# Editing a nanobody against the molybdopterin synthase sulfur carrier subunit

The target is the molybdopterin synthase sulfur carrier subunit: MTTDNTIVVKFFARLREELDTATLEIEAEPGLTAGRLLQDLAAKGGNWAQLDGAQPVMIAVNQVMTKPEKELQAGDEVAFFPPVTGG

The starting nanobody, numbered sequentially along its chain, is: EVQLVESGGGVVQPGGSLRLSCAASGFTISDYGMYWYRQAAGIERELIASIFYGGRTYYVDSVKGRFTISRDNSENTMYLQMNSLRAEDTGLYYCAARLAFRPSGRPGPEYWGQGTLVTVSS

Here is the predicted structure of the unmutated complex.
């Protein structure tokens, strides 16, 4: 089975620190959106639950700021990070 | 020891049904995507059905509508219900498991079963 069917997921700033995770690989699921990916990650529990919590999570796909409805494809790089604060 | 053990294969007439099981030991399937592959003689092993961490499923066109993948995390077992079987469904059926959220590494499942034979013949 040689088909490259993965998405790279990265966490930055506070999320990287609190999740103790910089990078994950996932299988590209047909129809998977960035928002659903956040829900799936939150289901891991513990500190991961904050990804489906009150604080918003910013999303970029292939270095472009993106809404949760964005459908993901194999080969994509998805970044999650906290919102930038005004000060 | 980590194992995936398939069962439920056998000989069946065209139009018949079989239910395959994939029992896991040494790890819990709840953190994994689970897959069924099939290999006919002389052909590369092909992915035919997936059940992802979040519960969504995928089927190749040749089995869609006839096969149903499912999982029971409490029994640590995955299933493949195969209905309306055809001669071209004959082959060795493997289950496989891939950690849903894994650190960087090679693509592909971490664990494979040894396969269960399905023969569809009149």
């Amino acid at each position: 089975m040689t088909t490259d069917n993965t998405i790279v997921v990265k966490f930055f700033a506070r999320l990287r620190e609190e999740l103790d995770t910089a990078t994950l690989e996932i299988e590209a699921e047909p129809g998977l959106t960035a928002g659903r990916l956040l829900q799936d990650l939150a289901a891991k529990g513990g500190n991961w639950a904050q990804l489906d919590g009150a604080q918003p999570v910013m999303i970029a796909v292939n270095q472009v700021m993106t809404k949760p409805e964005k459908e993901l494809q194999a080969g994509d790089e998805v970044a999650f990070f906290p919102p930038v604060t005004g000060g | 020891e980590v194992q995936l053990v398939e069962s439920g294969g056998g000989v069946v007439q065209p139009g018949g049904s079989l239910r395959l099981s994939c029992a896991a030991s040494g790890f819990t399937i709840s953190d994994y995507g689970m897959y069924w592959y099939r290999q006919a003689a002389g052909i590369e092993r092909e992915l035919i059905a997936s059940i992802f961490y979040g519960g969504r499923t995928y089927y190749v066109d040749s089995v869609k509508g006839r096969f149903t993948i499912s999982r029971d995390n409490s029994e640590n077992t995955m299933y493949l219900q195969m209905n309306s079987l055809r001669a071209e469904d004959t082959g060795l059926y493997y289950c496989a498991a891939r950690l849903a959220f894994r650190p960087s590494g090679r693509p592909g499942p971490e664990y494979w079963g040894q396969g269960t034979l399905v023969t569809v013949s009149s």

All structures and binding outcomes here are computed predictions, not measurements.

## CDR3 and the target's E25 strand

The first variant makes two CDR3 edits, R102F and S104A. The binder's R102 shares a backbone hydrogen bond with target E25, which S104 only grazes. Which better describes this variant: a stronger binder than the start, or a weaker one?

A stronger one, by prediction, so it becomes the incumbent, the design that further edits build on. F102 keeps the backbone bond and lies against target T6, E25 and I26, while A104 rests on E25. The ring probably adds useful packing along the strand, though either edit could contribute.

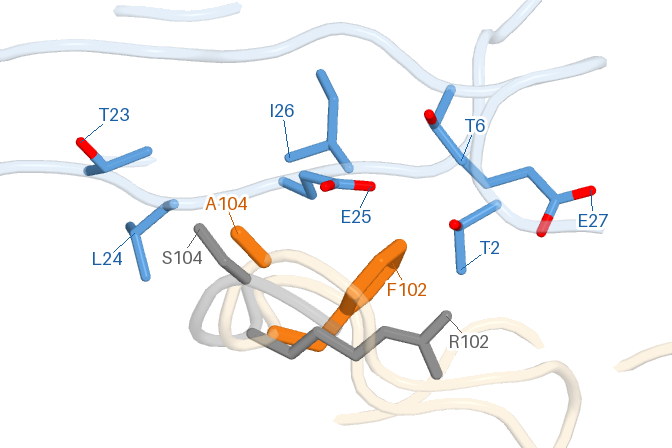
R102F and S104A near target T6, E25 and I26, with old side chains gray, new ones orange and target residues blue. Only one of the repeated predictions is pictured each time, with dashes for its possible hydrogen bonds; some don't hold up in repeat predictions, and the text doesn't count them.

The binder's Y53, in CDR2, rests on target helix residues D40 and A43, and its A104 on target E25. Is Y53H with A104Y beneficial, detrimental or neutral?

Detrimental, in the model. Y104 reaches target V8, T23 and E25, but H53 scarcely meets D40, and binder G54 loses its backbone bond to target R36. The loss at the helix seems to outweigh the gain at the strands.

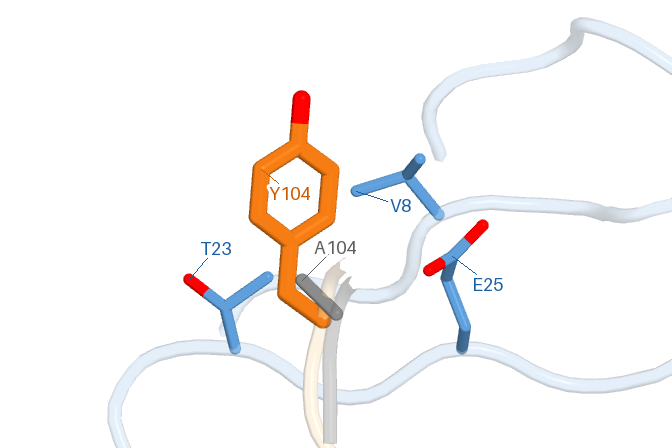
A104Y beside target V8, T23 and E25.

The binder's F101 sits between strand and helix, against target L24, I26, D40, L41 and K44. Its A104 touches target E25, to which G105 makes a backbone hydrogen bond. Is a variant with F101I, A104Y and G105E worse at binding than the incumbent?

Yes, it is predicted to be far worse, and no reliable binding arrangement emerges. Isoleucine may fill the ring's space poorly, and E105 may repel target E25.

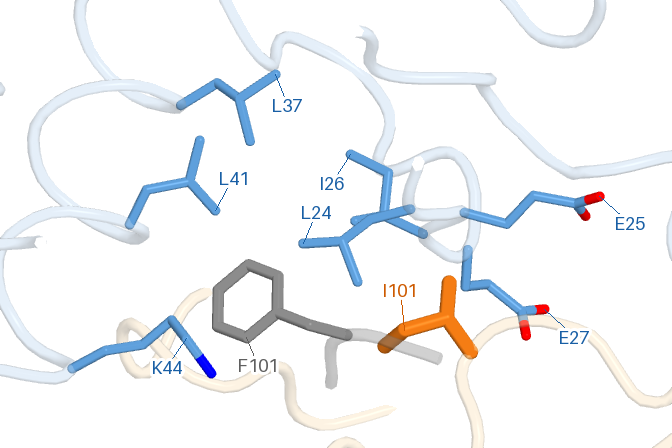
F101I, overlaid on the earlier design's pose, among target L24, I26, L41 and K44.

Suppose you introduce Y53R and F102Y, replacing the rings that touch target D40 and A43, and T6, E25 and I26, respectively. What happens to binding?

Predicted binding falls sharply, and the model cannot place the nanobody with confidence. F102Y adds only a hydroxyl, so Y53R is the likelier cause: it removes a ring and brings positive charge to a helix bearing target R36 and K44.

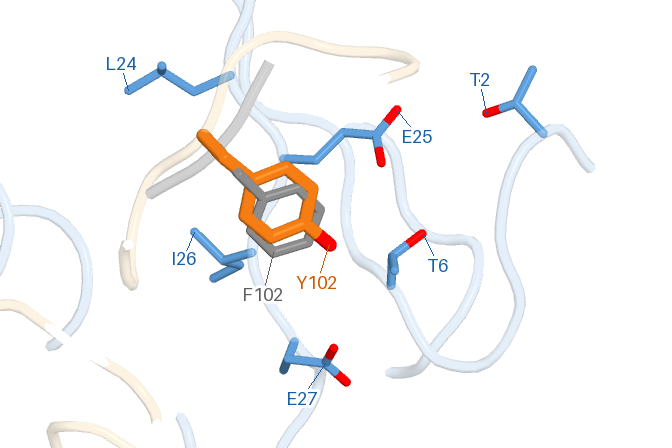
F102Y beside target T6, E25 and I26.

F102W enlarges the ring lying on target T6, E25 and I26, and G108P changes a CDR3 residue with no lasting target contact. Would you call the result a stronger or weaker binder?

Neither; it is predicted to be comparable, and the incumbent stays. W102 extends to target E27, which also gains a hydrogen bond from binder Y35. Losses elsewhere, including binder F101's contact with target L24, may offset this.

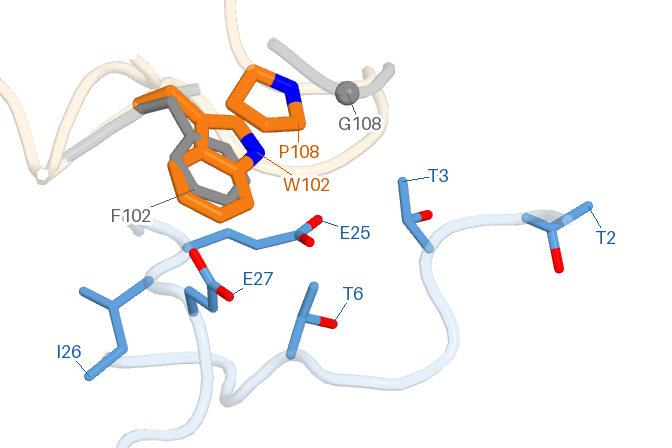
F102W and G108P, with target T6, E25, I26 and E27.

## CDR1 and CDR3 around target E27

The binder's G33, in CDR1, has no stable contact, while its F102 still lies on target T6, E25 and I26. Might G33N with F102W be expected to bind more poorly?

No; it is expected to bind better, and both edits enter the incumbent. W102 adds packing on target E27 and another hydrogen bond to E25. Binder Y35 bonds to target E27 and touches M1, whose backbone bonds to binder Y37. N33 only brushes target E27, yet tryptophan brought no net gain alongside G108P, so neither edit can claim sole credit.

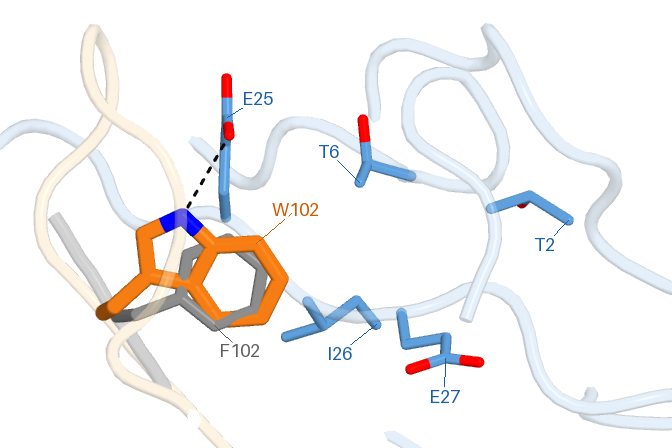
F102W against target T6, E25, I26 and E27.

N33L replaces the asparagine at the edge of target E27, and Y35G removes the tyrosine that touches target M1 and bonds to E27. Is this variant better described as stronger or weaker than the incumbent?

Much weaker, by prediction, with no dependable pose. Glycine supplies neither ring nor hydroxyl, which plausibly explains the loss, although the leucine may contribute.

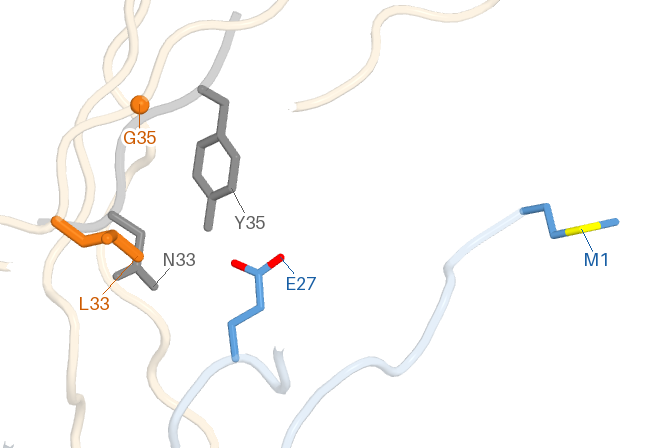
Y35G and N33L near target M1 and E27.

Y35V changes the same partner of target M1 and E27, while F101R replaces the ring among target L24, I26 and L41. Which label fits the pair: beneficial, detrimental or neutral?

Severely detrimental in the model, which finds no convincing complex. Valine cannot make the tyrosine's hydrogen bond, and arginine would probably bury a charge among hydrophobic side chains. Either could be enough.

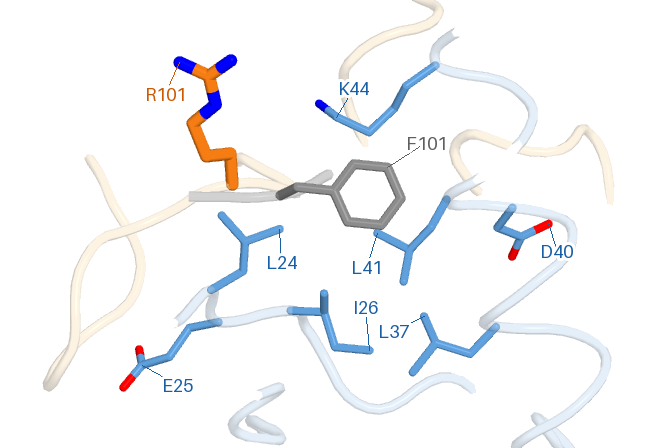
F101R, overlaid on the earlier design's pose, among target L24, I26, D40 and L41.

The binder's N33 skims target E27, and its W102 covers target T6 and E25 through E27. Does a variant with N33Y and W102R bind worse than the incumbent?

Yes, far worse, as computed. Y33 gains packing on target I26 and E27 and a bond to the E27 backbone, but R102 keeps only its backbone bond to E25, and the binder loses contacts with target M1. The added CDR1 ring apparently cannot replace the one removed from CDR3.

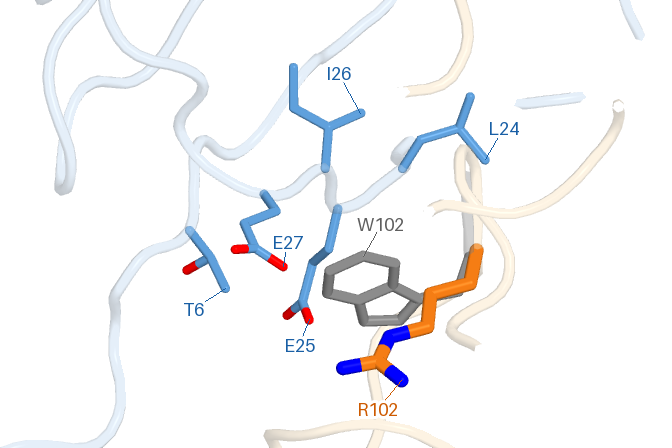
W102R beside target T6, E25, I26 and E27.

## The target's P30 loop and the adjoining strand

In CDR2, F52 touches target E29 and P30, R56 forms a salt bridge with E29 while sitting near the like-charged target R36, and Y58 rests on P30. If you introduce F52W, R56G and Y58W, what happens to binding?

Predicted binding stays about level, and the edits are not kept. W52 retains the old contacts and adds packing and a hydrogen bond to target E27, while G56 and W58 hardly reach the target. Gains and losses may cancel, and the E29 salt bridge looks dispensable in this combination.

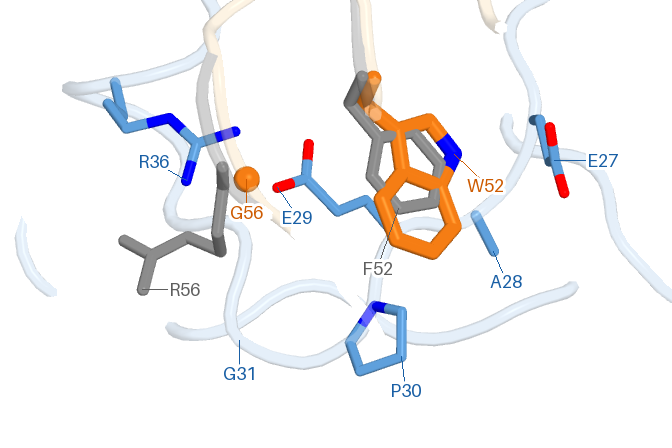
F52W and R56G near target E27, E29, P30 and R36.

F52Y adds a hydroxyl to the ring on target E29 and P30, and Y58E replaces the other ring on P30 with an acid. Would the result be a stronger or weaker binder?

Weaker, according to the model. Y52 keeps the same partners, but E58 makes only glancing contact with target P30, and hydrogen bonds to target M1 and E25 disappear elsewhere. A negative charge may be unwelcome beside a loop that carries target E29.

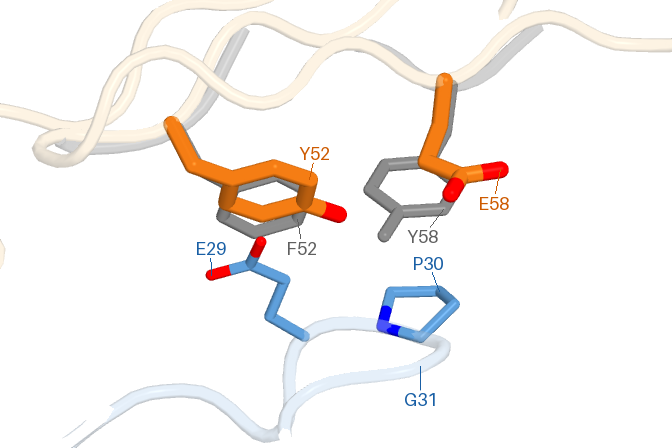
F52Y and Y58E beside target E29, P30 and G31.

Along the strand, the binder's W102 spans target T6 and E25 through E27, and its A104 touches target T23 and E25. Would you label W102Y with A104I beneficial, detrimental or neutral?

Neutral, by prediction, leaving the incumbent unchanged. Y102 keeps the backbone bond but packs against target E25 alone, while I104 meets target V8 and T23. A smaller aromatic ring seems acceptable here, perhaps with help from the isoleucine.

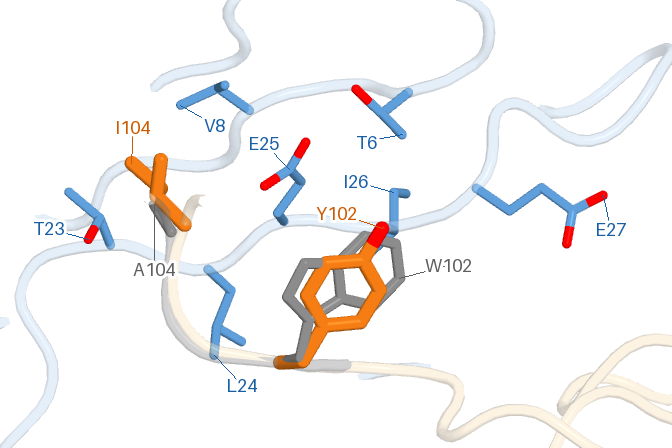
W102Y and A104I with target V8, T23 and E25.

Y58E and W102R together replace the ring on target P30 and the ring across the E25 strand. Should this variant be expected to bind more poorly?

Yes, much poorer binding is expected. E58 still touches target P30, and R102 keeps the backbone bond and contacts E25 and I26, but not T6 or E27. Binder F52 leaves target P30, and binder R98 loses its salt bridge to target E27. Both edits have appeared in weaker variants, so both may contribute.

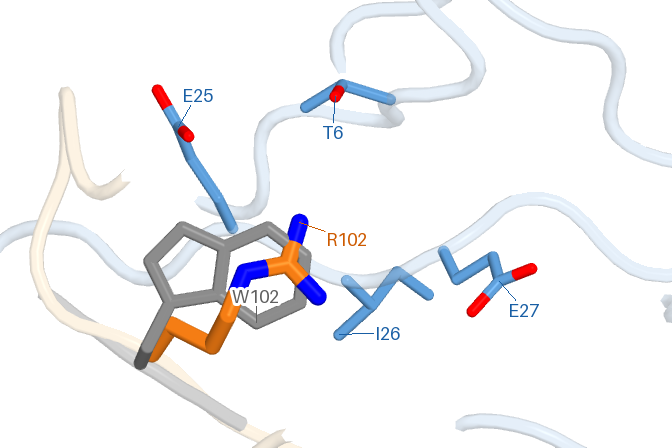
W102R along target T6, E25, I26 and E27.

## CDR3, the strand–helix groove and their surroundings

The binder's F101 occupies the groove lined by target L24, I26, D40, L41 and K44, and its A104 lies on target T23 and E25. Which describes F101M with A104M: a stronger binder or a weaker one?

A far weaker one, in the prediction. M101 retains target I26, L41 and K44 but misses L24 and D40, and binder contacts with target M1 fall away, although M104 adds target V8. Hydrophobic character alone seems insufficient at 101, where a flexible chain may fit less well than a flat ring.

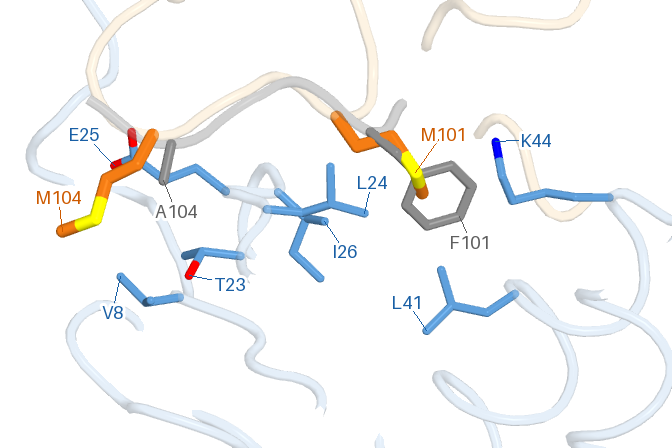
F101M and A104M with target V8, T23, I26, L41 and K44.

F52Y again alters the ring on target E29 and P30, now with L99I and P109I at CDR3 positions that make no persistent target contact. Is this set beneficial, detrimental or neutral?

Beneficial, as computed, and all three edits join the incumbent. Y52 has the same partners, and neither isoleucine steadily touches the target. Binder Y37 shifts its hydrogen bond from the backbone of target M1 to that of T2, while some contact with target E25 is lost. These contacts do not explain the gain.

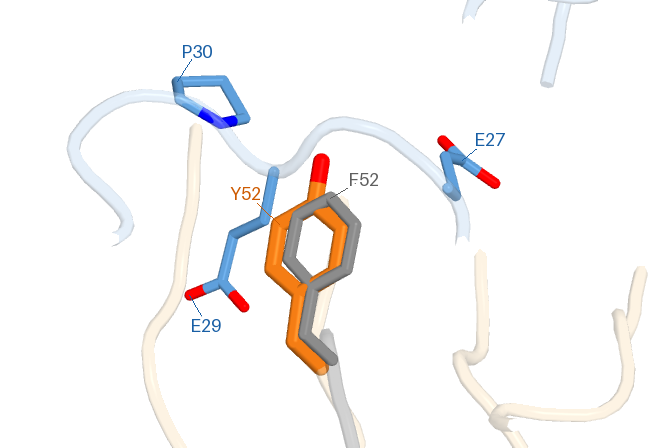
F52Y beside target E27, E29 and P30.

The binder's R98 now touches target M1 and forms salt bridges with D4 and E27. Its F101 fills the groove, and its A104 just skirts target T23 through E25. Is a variant with R98Y, F101V and A104K worse at binding?

Yes, predicted binding is far worse, with no trustworthy pose. Losing the salt bridges and underfilling the groove are both plausible causes, and the lysine's effect cannot be separated from them.

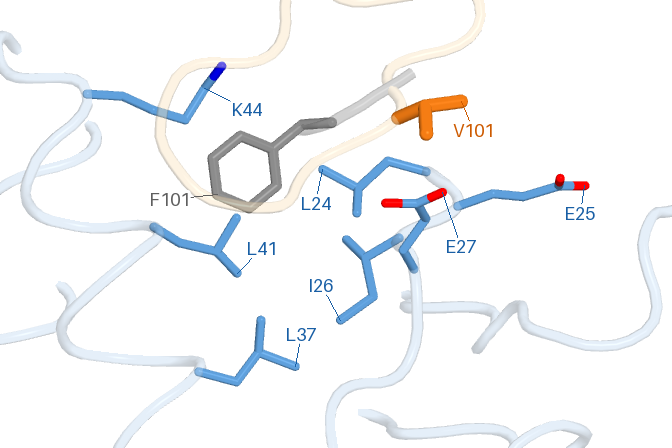
F101V among target L24, I26, L41 and K44.

Say you put leucine in place of both the arginine bridging target D4 and E27 and the phenylalanine in the groove, making R98L and F101L. What happens to binding?

It drops steeply in the model, which again settles on no secure placement. Leucine can neither pair with acids nor reproduce a flat ring, so either edit may be responsible.

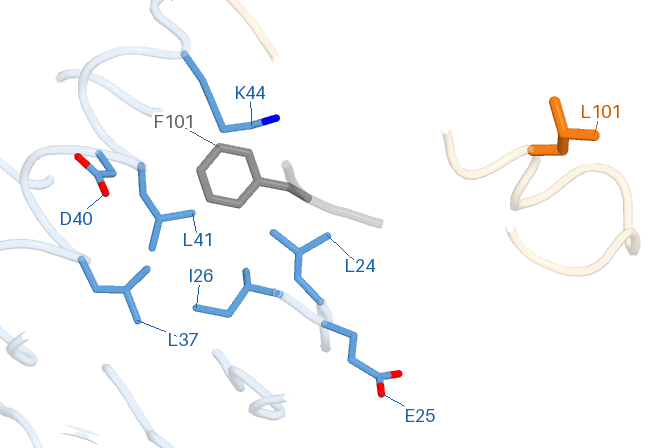
F101L, overlaid on the earlier design's pose, among target L24, I26, D40 and L41.

Y52F removes the hydroxyl from the ring on target E29 and P30, and W102R replaces the ring on target T6, E25 and I26. Would you call the result stronger or weaker?

Weaker, by prediction. F52 adds contact with target E27, and R102 keeps the backbone bond and even forms a salt bridge with E25. However, it leaves target T6 and I26, and hydrogen bonds to target T2 and R36 vanish elsewhere. Charge pairing appears a poor substitute for aromatic packing here.

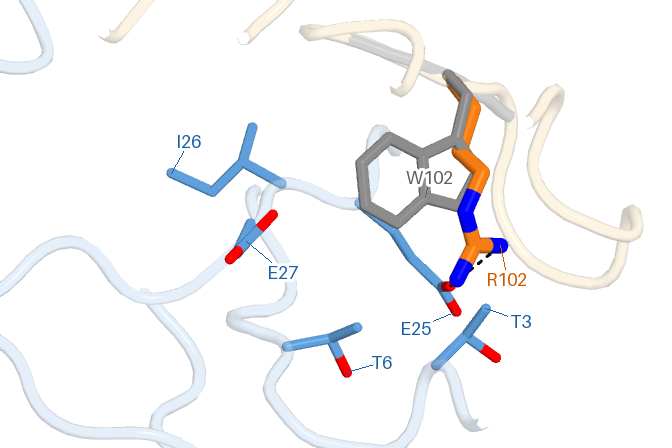
W102R near target T6, E25 and I26.

## The whole interface

The best design carries G33N, F52Y, L99I, R102W, S104A and P109I, and is predicted to bind far better than the start, with a confidently modelled interface.

Its sequence is: EVQLVESGGGVVQPGGSLRLSCAASGFTISDYNMYWYRQAAGIERELIASIYYGGRTYYVDSVKGRFTISRDNSENTMYLQMNSLRAEDTGLYYCAARIAFWPAGRPGIEYWGQGTLVTVSS

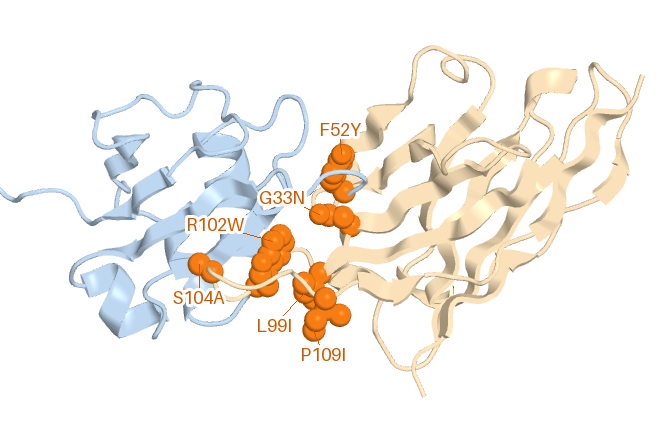
The final complex, with the target pale blue, the binder pale orange and side chains that differ from the start as orange spheres.

The predictions favor two neighboring aromatic residues in CDR3. Position 101 suits phenylalanine, seated among target L24, I26, D40, L41 and K44. Position 102 suits tryptophan, phenylalanine or, in one combination, tyrosine, with its backbone bonded to target E25.

Around this core, they favor keeping binder Y35 to bond with target E27, binder Y37 against the target's N-terminus, and binder R98 to pair with target D4 and E27. In CDR2, rings at 52 and 58 suit the target's P30 loop, while Y53 and G54 hold the helix. Binder positions 56 and 104 look more permissive.

Because edits always come in groups, each preference is an inference. Within that limit, the predictions favor avoiding aliphatic or charged residues at binder position 101, arginine at 102, small residues at 35, glutamate at 58, and replacement of Y53 or R98. Even along its acidic strand, this target appears to reward well-fitted rings more than added positive charge.